# Designing a minibinder against an archaeal PadR domain

Our target is the transcription regulator PadR N-terminal domain-containing protein from Candidatus Bathyarchaeota archaeon.

Target sequence: MKIDRNSNLRVRVIKTFTDILVIKYLKNKPSSSGYQILRYLNETLSIPFSPGTIYNEVYTLERKGFIKSSGNQDCRYYSLTVQGEELLNETVGKKKEIQDIVAEILSK

Starting binder sequence: GEKLTKKVSELTEEDIGRIYERLFMYLVEKGYPIDLIQALLNALDIALNKNDQAEFKKIFDLMEEEIEKN

Structure prediction before any mutation:
């Protein structure tokens, strides 16, 4: 099914949750590189995440303390921190609130 | 800076991951504008996916030169 306007909206909505998508991946696949995250998300969601987007997101999440790195400067692998796990659980727990916000935006 | 020691067609997933991680992290640490780092990394990835050796090397060398600057 080809819906160019709907495809653009789908991409926008999914990319709004890029941080949560990275965190969810790392919960299931700890000690993963930024490139592994990129490949998985592109393949699973059939959305063309760019490497710049994913590497910046990973950098931002690490600065915020939601993920941590191991390895050396040439080989970094990322894992979820306690704070990252808490963020994921909190976000999932707000599913209904998020749905209501989207419904309000789309009302009238 | 690092030199590209393999042809693009010979780069493994691990090689690509190390290249992308290094280029992104070192330029961010030098205070390079994030939007520009993202654009360059995306252009590098486009060249990689086209198996465009000349374009990949050009962008790679450009980013490595910026890492080497004072």
């Amino acid at each position: 099914m080809k819906i160019d306007r709907n495809s653009n909206l789908r991409v926008r909505v999914i990319k709004t949750f890029t941080d949560i998508l990275v965190i969810k991946y790392l919960k299931n696949k700890p000690s993963s590189s930024g490139y592994q995250i990129l490949r998985y998300l592109n393949e699973t969601l059939s959305i063309p995440f760019s490497p710049g987007t994913i590497y910046n997101e990973v950098y931002t999440l690490e600065r915020k303390g939601f993920i941590k790195s191991s390895g050396n400067q040439d080989c970094r692998y990322y894992s979820l921190t306690v704070q990252g796990e808490e963020l994921l659980n909190e976000t999932v727990g707000k599913k209904k609130e998020i749905q209501d916000i989207v419904a309000e935006i789309l009302s009238k | 800076g690092e030199k590209l020691t393999k042809k693009v067609s010979e780069l493994t997933e691990e090689d690509i991951g190390r290249i992308y991680e290094r280029l992104f992290m070192y330029l961010v640490e030098k205070g390079y504008p994030i939007d520009l780092i993202q654009a360059l990394l995306n252009a590098l990835d486009i060249a990689l996916n086209k198996n465009d050796q000349a374009e990949f090397k050009k962008i790679f060398d450009l980013m490595e030169e910026e890492i080497e600057k004072n």

Every structure and outcome here comes from computation, with nothing measured in the laboratory.

## 1. E14Q+G17A+E21M+Q38W

We begin in binder helix 1, where E14 grazes target Y77, G17 grazes Y35 and Y55, and E21 lies against Y55, R76 and Y78, hydrogen-bonding to the last. In helix 2, Q38 contacts target N56 and hydrogen-bonds to the G52 backbone.

Predicted affinity decreases sharply, and no reliable complex emerges. Lost hydrogen bonds or added bulk could be responsible.

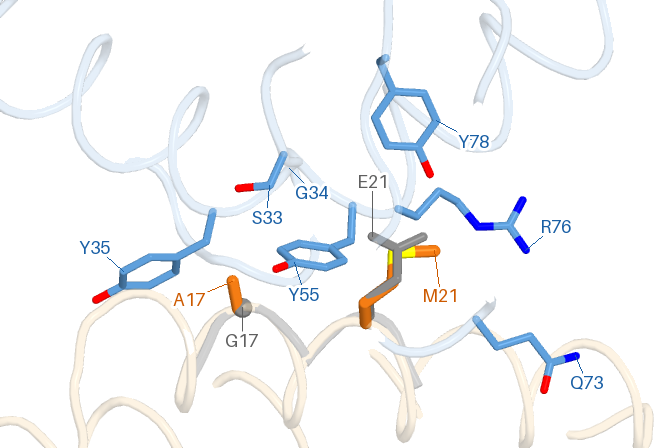
E21M and G17A near target Y35, Y55, R76 and Y78, with old side chains gray, new ones orange and target residues blue. Throughout, dashed lines are the polar contacts of just the one model drawn; the text follows the consensus of the predictions, so the two can differ.

## 2. Y20W+E21L

Binder Y20, in helix 1, rests against target Y35, P51 and Y55, and we change it alongside E21.

The modelled interaction gets much weaker, leaving the binder's placement uncertain. Tryptophan may be too large here, and leucine cannot hydrogen-bond to target Y78.

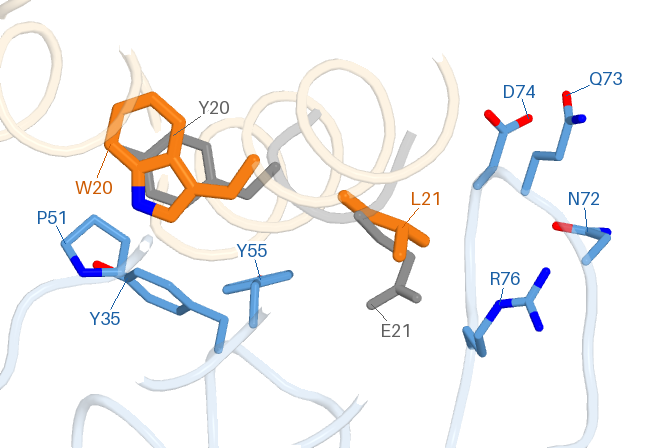
E21L and Y20W near target Y35, P51, Y55 and R76.

## 3. E21Q+F24L

Now E21 changes with F24, a helix 1 ring touching target Y55, N56 and Y59.

This candidate underperforms badly in silico. Q21 still hydrogen-bonds to target Y78, but L24 reaches only Y55. Reduced packing may matter, as may removing a negative charge beside target R76.

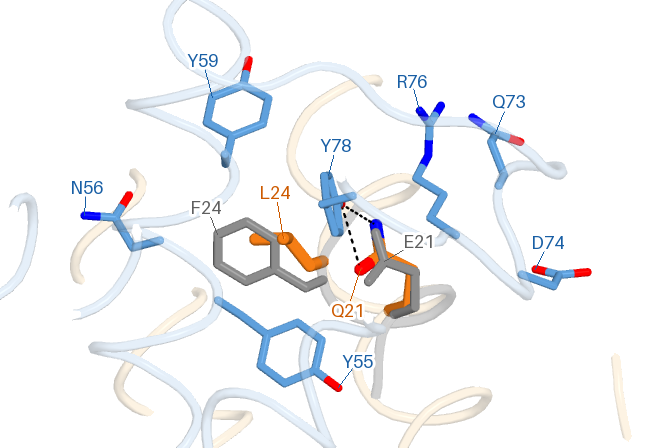
E21Q and F24L near target Y55, N56, Y59, R76 and Y78.

## 4. Y26W+D45R

Y26 in helix 1 leans on target Q73, and D45 in helix 2 on P51.

The modelled interface deteriorates severely. Without a trustworthy pose, we cannot say whether the larger ring or the reversed charge is responsible.

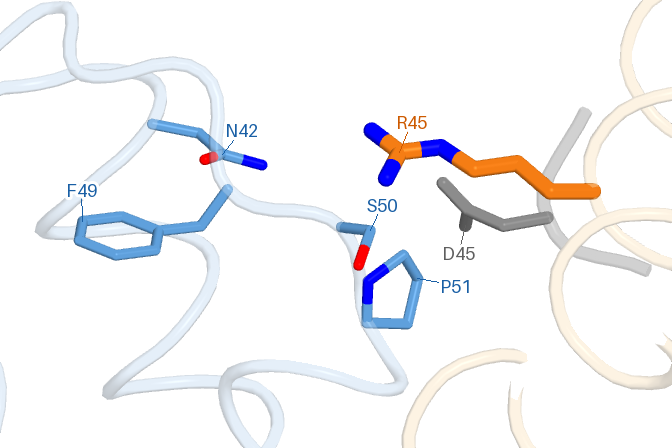
D45R near target F49, S50 and P51.

## 5. E14Y+Y20L

We return to E14, which skims target Y77, and Y20, against Y35, P51 and Y55.

Predicted affinity drops steeply, with no dependable binding arrangement. Leucine may replace the ring poorly, though E14Y could also contribute.

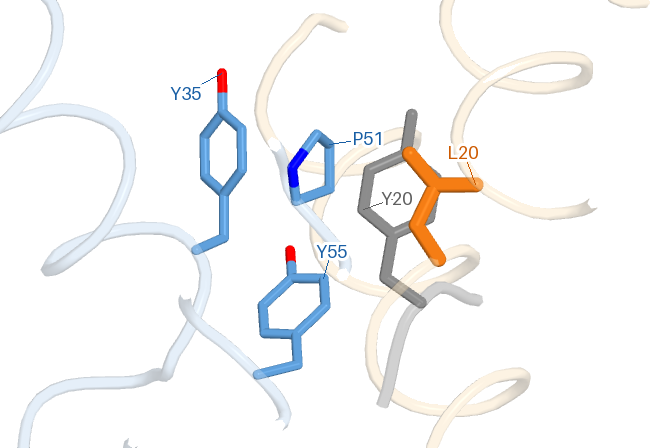
Y20L near target Y35, P51 and Y55.

## 6. Y26R+Q38M

Here we change Y26, against target Q73, and Q38, against G52 and N56.

The modelled interaction gets stronger, and this becomes the parent sequence. R26 hydrogen-bonds to target Q73 and forms a salt bridge with D74, while M38 keeps the packing without glutamine's hydrogen bond. Charge pairing is a plausible explanation, but neither mutation is tested alone.

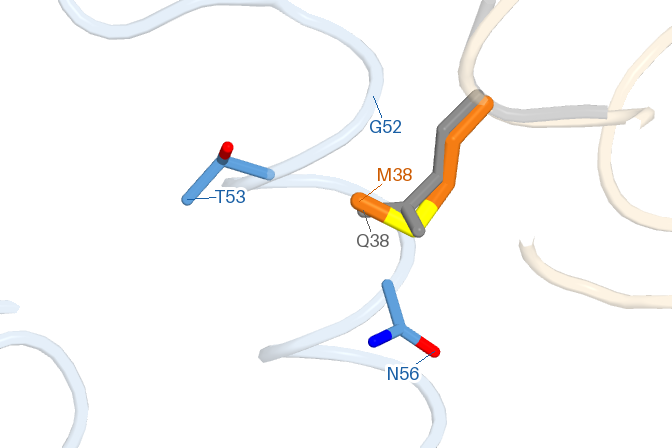
Q38M near target G52, T53 and N56.

## 7. N42H

Binder N42, in helix 2, hydrogen-bonds to target S50 and the G52 backbone.

This single mutation greatly decreases predicted affinity. Histidine loses both bonds, and binder L41 loses contact with target P51 and Y55. The site seems to need a compact polar group.

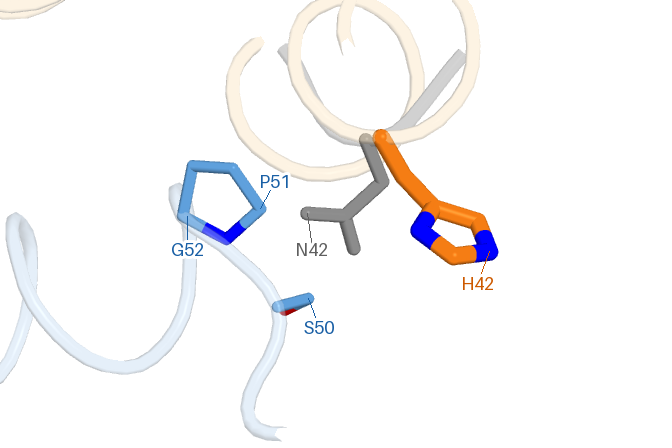
N42H near target S50, P51 and G52.

## 8. I34L

I34, also in helix 2, only brushes target N56.

Predicted affinity is essentially unchanged, so we keep the parent sequence. Leucine makes the same marginal contact, which probably explains the indifference.

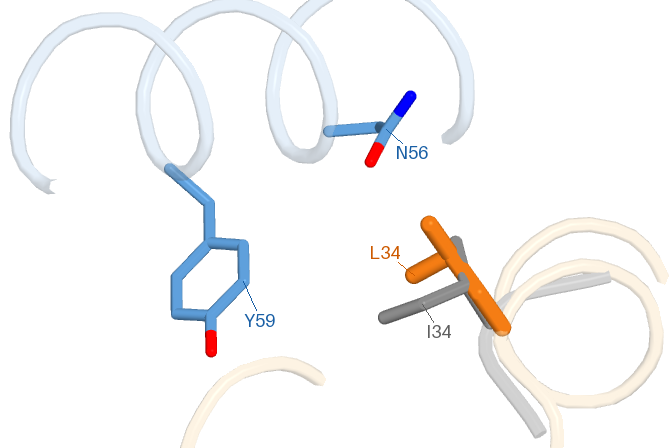
I34L near target N56 and Y59.

## 9. N42D

We revisit N42 and its bonds to target S50 and G52.

The candidate outperforms the parent sequence in silico and replaces it. Aspartate has almost the same shape and keeps both bonds. Its charged carboxylate may accept them more strongly from the serine hydroxyl and backbone NH.

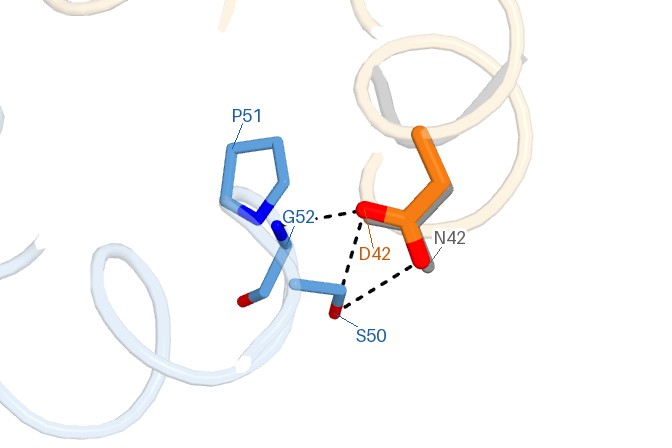
N42D near target S50, P51 and G52.

## 10. I16M+M38I

I16 in helix 1 touches target Y35, while M38 covers G52 and N56.

The modelled interaction weakens. Both replacements keep their partners, so the contacts offer little explanation. Branched isoleucine may fit over target G52 less comfortably than flexible methionine.

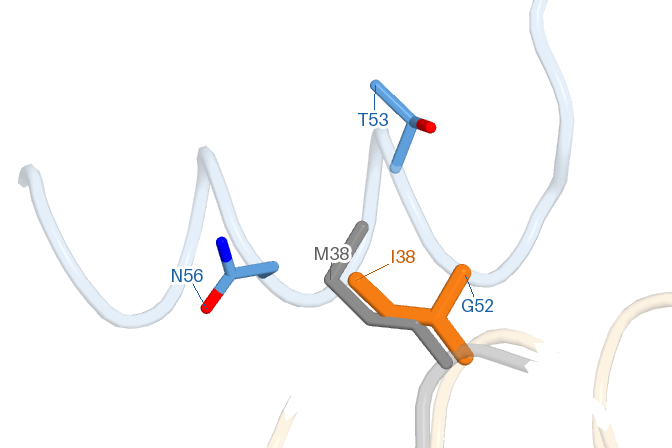
M38I near target G52, T53 and N56.

## 11. Y20D+E29L

Y20 sits against target Y35, P51 and Y55, and farther along helix 1, E29 hydrogen-bonds to Q73.

We see a large decrease in predicted affinity and no credible pose. Putting a charge against those rings is probably costly, and leucine cannot keep E29's bond.

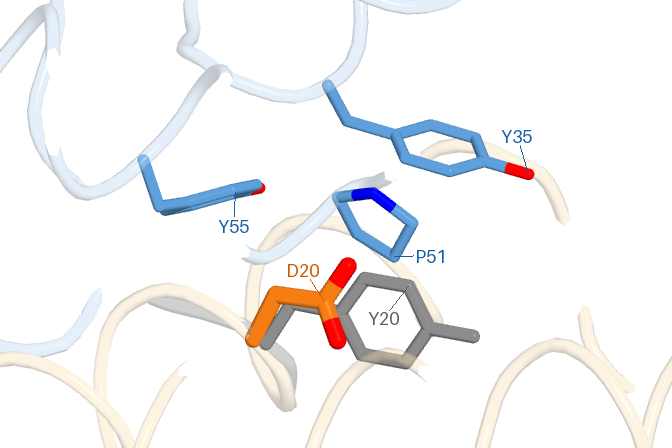
Y20D laid onto the earlier design's pose, near target Y35, P51 and Y55.

## 12. E13D+E21D+M25Q+K50A

In helix 1, E13 touches target Y35 and pairs with R39, E21 now pairs with R76 and hydrogen-bonds to Y78, and M25 contacts Y59 and R76. K50 in helix 2 has no lasting partner.

The modelled interface improves, giving us a new parent sequence. D13 keeps the salt bridge and adds a hydrogen bond to target Y35. D21 switches to bonding with S33, Y55 and the Y35 backbone, while Q25 bonds to R76 and the N72 backbone. A50 still makes no steady contact.

Nearby, binder R22 gains a backbone hydrogen bond with target D74, although F24 releases N56 and Y59. The reorganized polar network probably helps, but we cannot credit any one mutation.

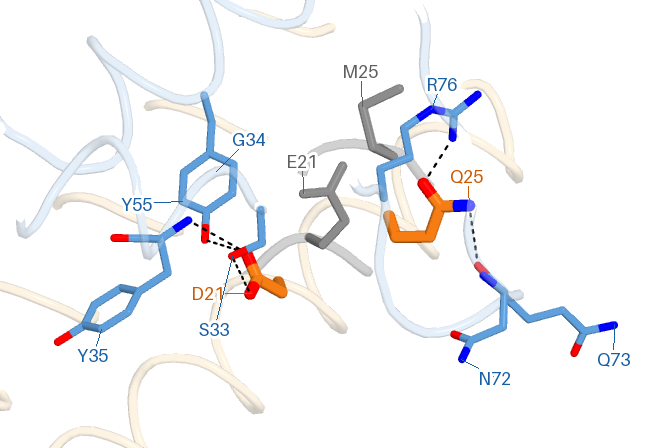
E21D and M25Q near target S33, Y35, Y55, N72 and R76.

## 13. I16S

Next we change only I16, against target Y35.

The candidate performs about equally in silico and is not carried forward. Serine still touches Y35, suggesting that hydrophobic bulk is optional here.

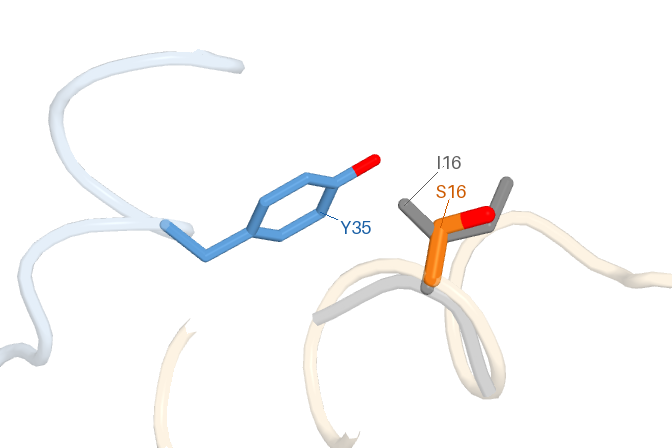
I16S near target Y35.

## 14. R22K+F24W+R26L+E29N

Along helix 1, R22 and R26 form salt bridges with target D74, F24 touches Y55, and E29 grazes Q73 and R76.

Predicted affinity decreases. W24 reaches target N56 and Y59 as well, but both salt bridges disappear, N29 has no steady partner, and binder D13 and D21 lose hydrogen bonds. Extra packing apparently cannot cover the polar losses.

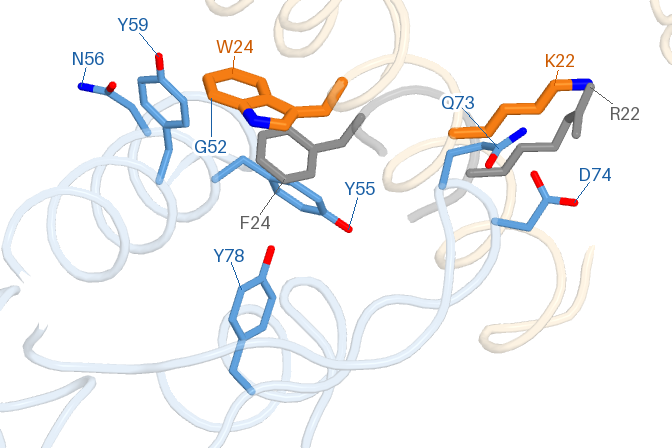
F24W and R22K near target Y55, N56, Y59, Q73 and D74.

## 15. Y20L+D42L

Y20 contacts target Y35, P51 and Y55, while D42 bonds to S50 and G52.

The modelled interaction becomes far weaker. L20 keeps its neighbors, but L42 cannot make aspartate's bonds, and binder D13 and D21 also lose some. The histidine result makes position 42 a likely contributor, without clearing Y20L.

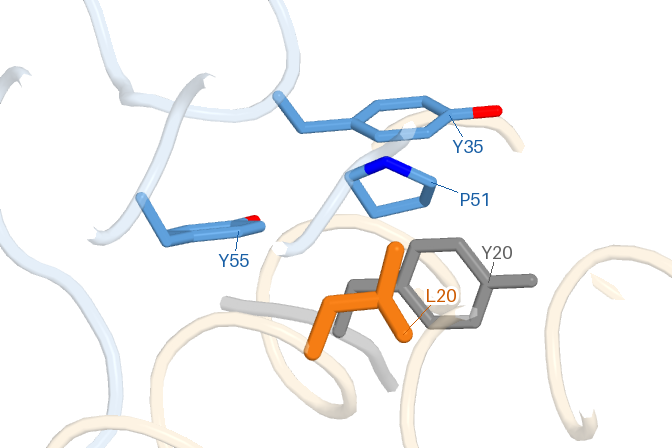
Y20L near target Y35, P51 and Y55.

## 16. D13G+R26E+V28E+I34V

D13 pairs with target R39, and R26 with D74. V28 in helix 1 touches Y59, and I34 now touches N56 and Y59.

The modelled interface deteriorates markedly. E28 gains a salt bridge to target R76, but G13 loses the one to R39, V34 leaves N56, and binder positions 22 and 26 both disengage from D74. That acidic residue may repel E26.

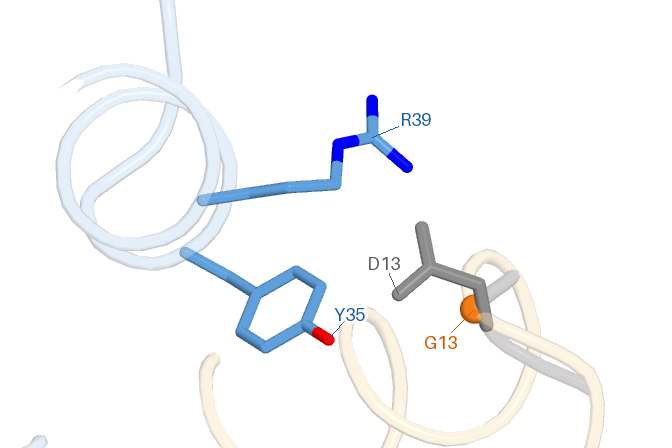
D13G near target Y35 and R39.

## 17. Q25I+D42N

Q25 hydrogen-bonds to target R76 and the N72 backbone, and D42 to S50 and G52.

This candidate underperforms in silico. I25 loses glutamine's bonds, and the network around binder D13 and D21 thins. N42 keeps its bonds, but it reverses an earlier gain, so both mutations may contribute.

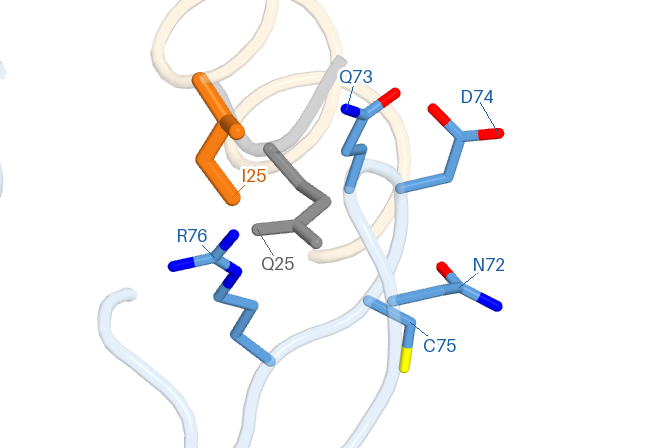
Q25I near target N72, Q73, D74 and R76.

## 18. V28M+I34T+D42L+D45Y

V28 and I34 meet target Y59, D42 bonds to S50 and G52, and D45 rests on P51.

Predicted affinity falls heavily, and the complex cannot be placed reliably. Leucine at 42 is again a suspect, though the other mutations cloud the cause.

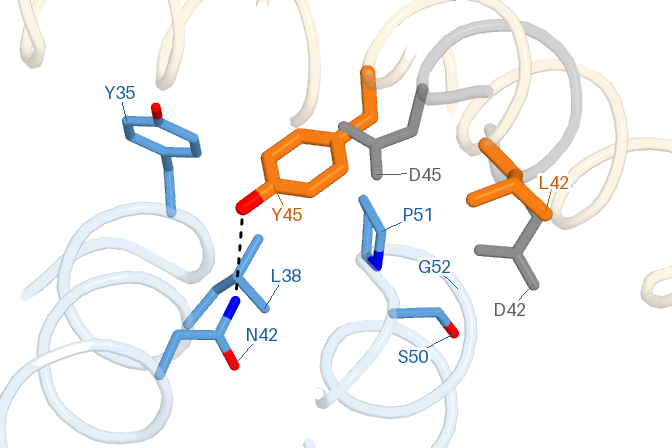
D45Y and D42L near target Y35, S50, P51 and G52.

## What this target wants

Our best design is candidate 12, carrying E13D+E21D+M25Q+Y26R+Q38M+N42D+K50A. It far outperforms the starting binder in silico, with a confidently predicted interface.

Final binder sequence: GEKLTKKVSELTDEDIGRIYDRLFQRLVEKGYPIDLIMALLDALDIALNANDQAEFKKIFDLMEEEIEKN

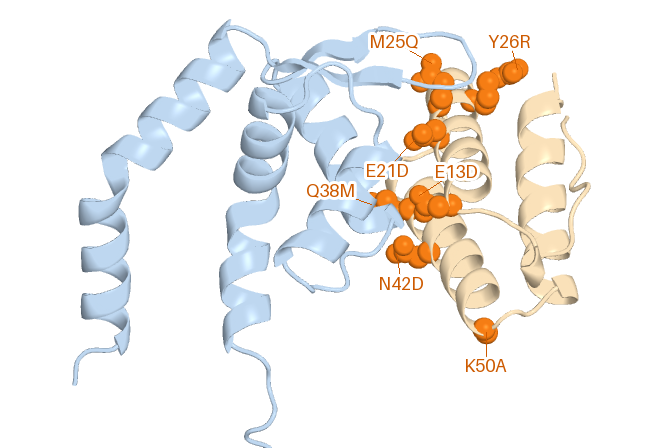
The final complex, with the target pale blue, the binder pale orange and side chains that differ from the start as orange spheres.

The predictions favor a small hydrogen-bond acceptor at binder position 42, preferably aspartate, facing target S50 and G52. This is our clearest lesson, because single mutations support it.

Combined mutations suggest the rest. In helix 1, the predictions favor aspartate at 13 for target Y35 and R39, aspartate at 21 for S33, Y35 and Y55, glutamine at 25 for N72 and R76, and arginines at 22 and 26 for D74. For packing, they favor tyrosine at 20 against Y35, P51 and Y55, and methionine at 38 over G52 and N56, with F24, V28, I34 and L41 covering Y55 and Y59. Position 16 tolerates serine, and 34 tolerates leucine in an earlier parent sequence.

They argue against histidine or leucine at 42, replacing Y20, placing an acid opposite target D74, and trading the polar side chains at 21, 25 and 26 for hydrophobic ones.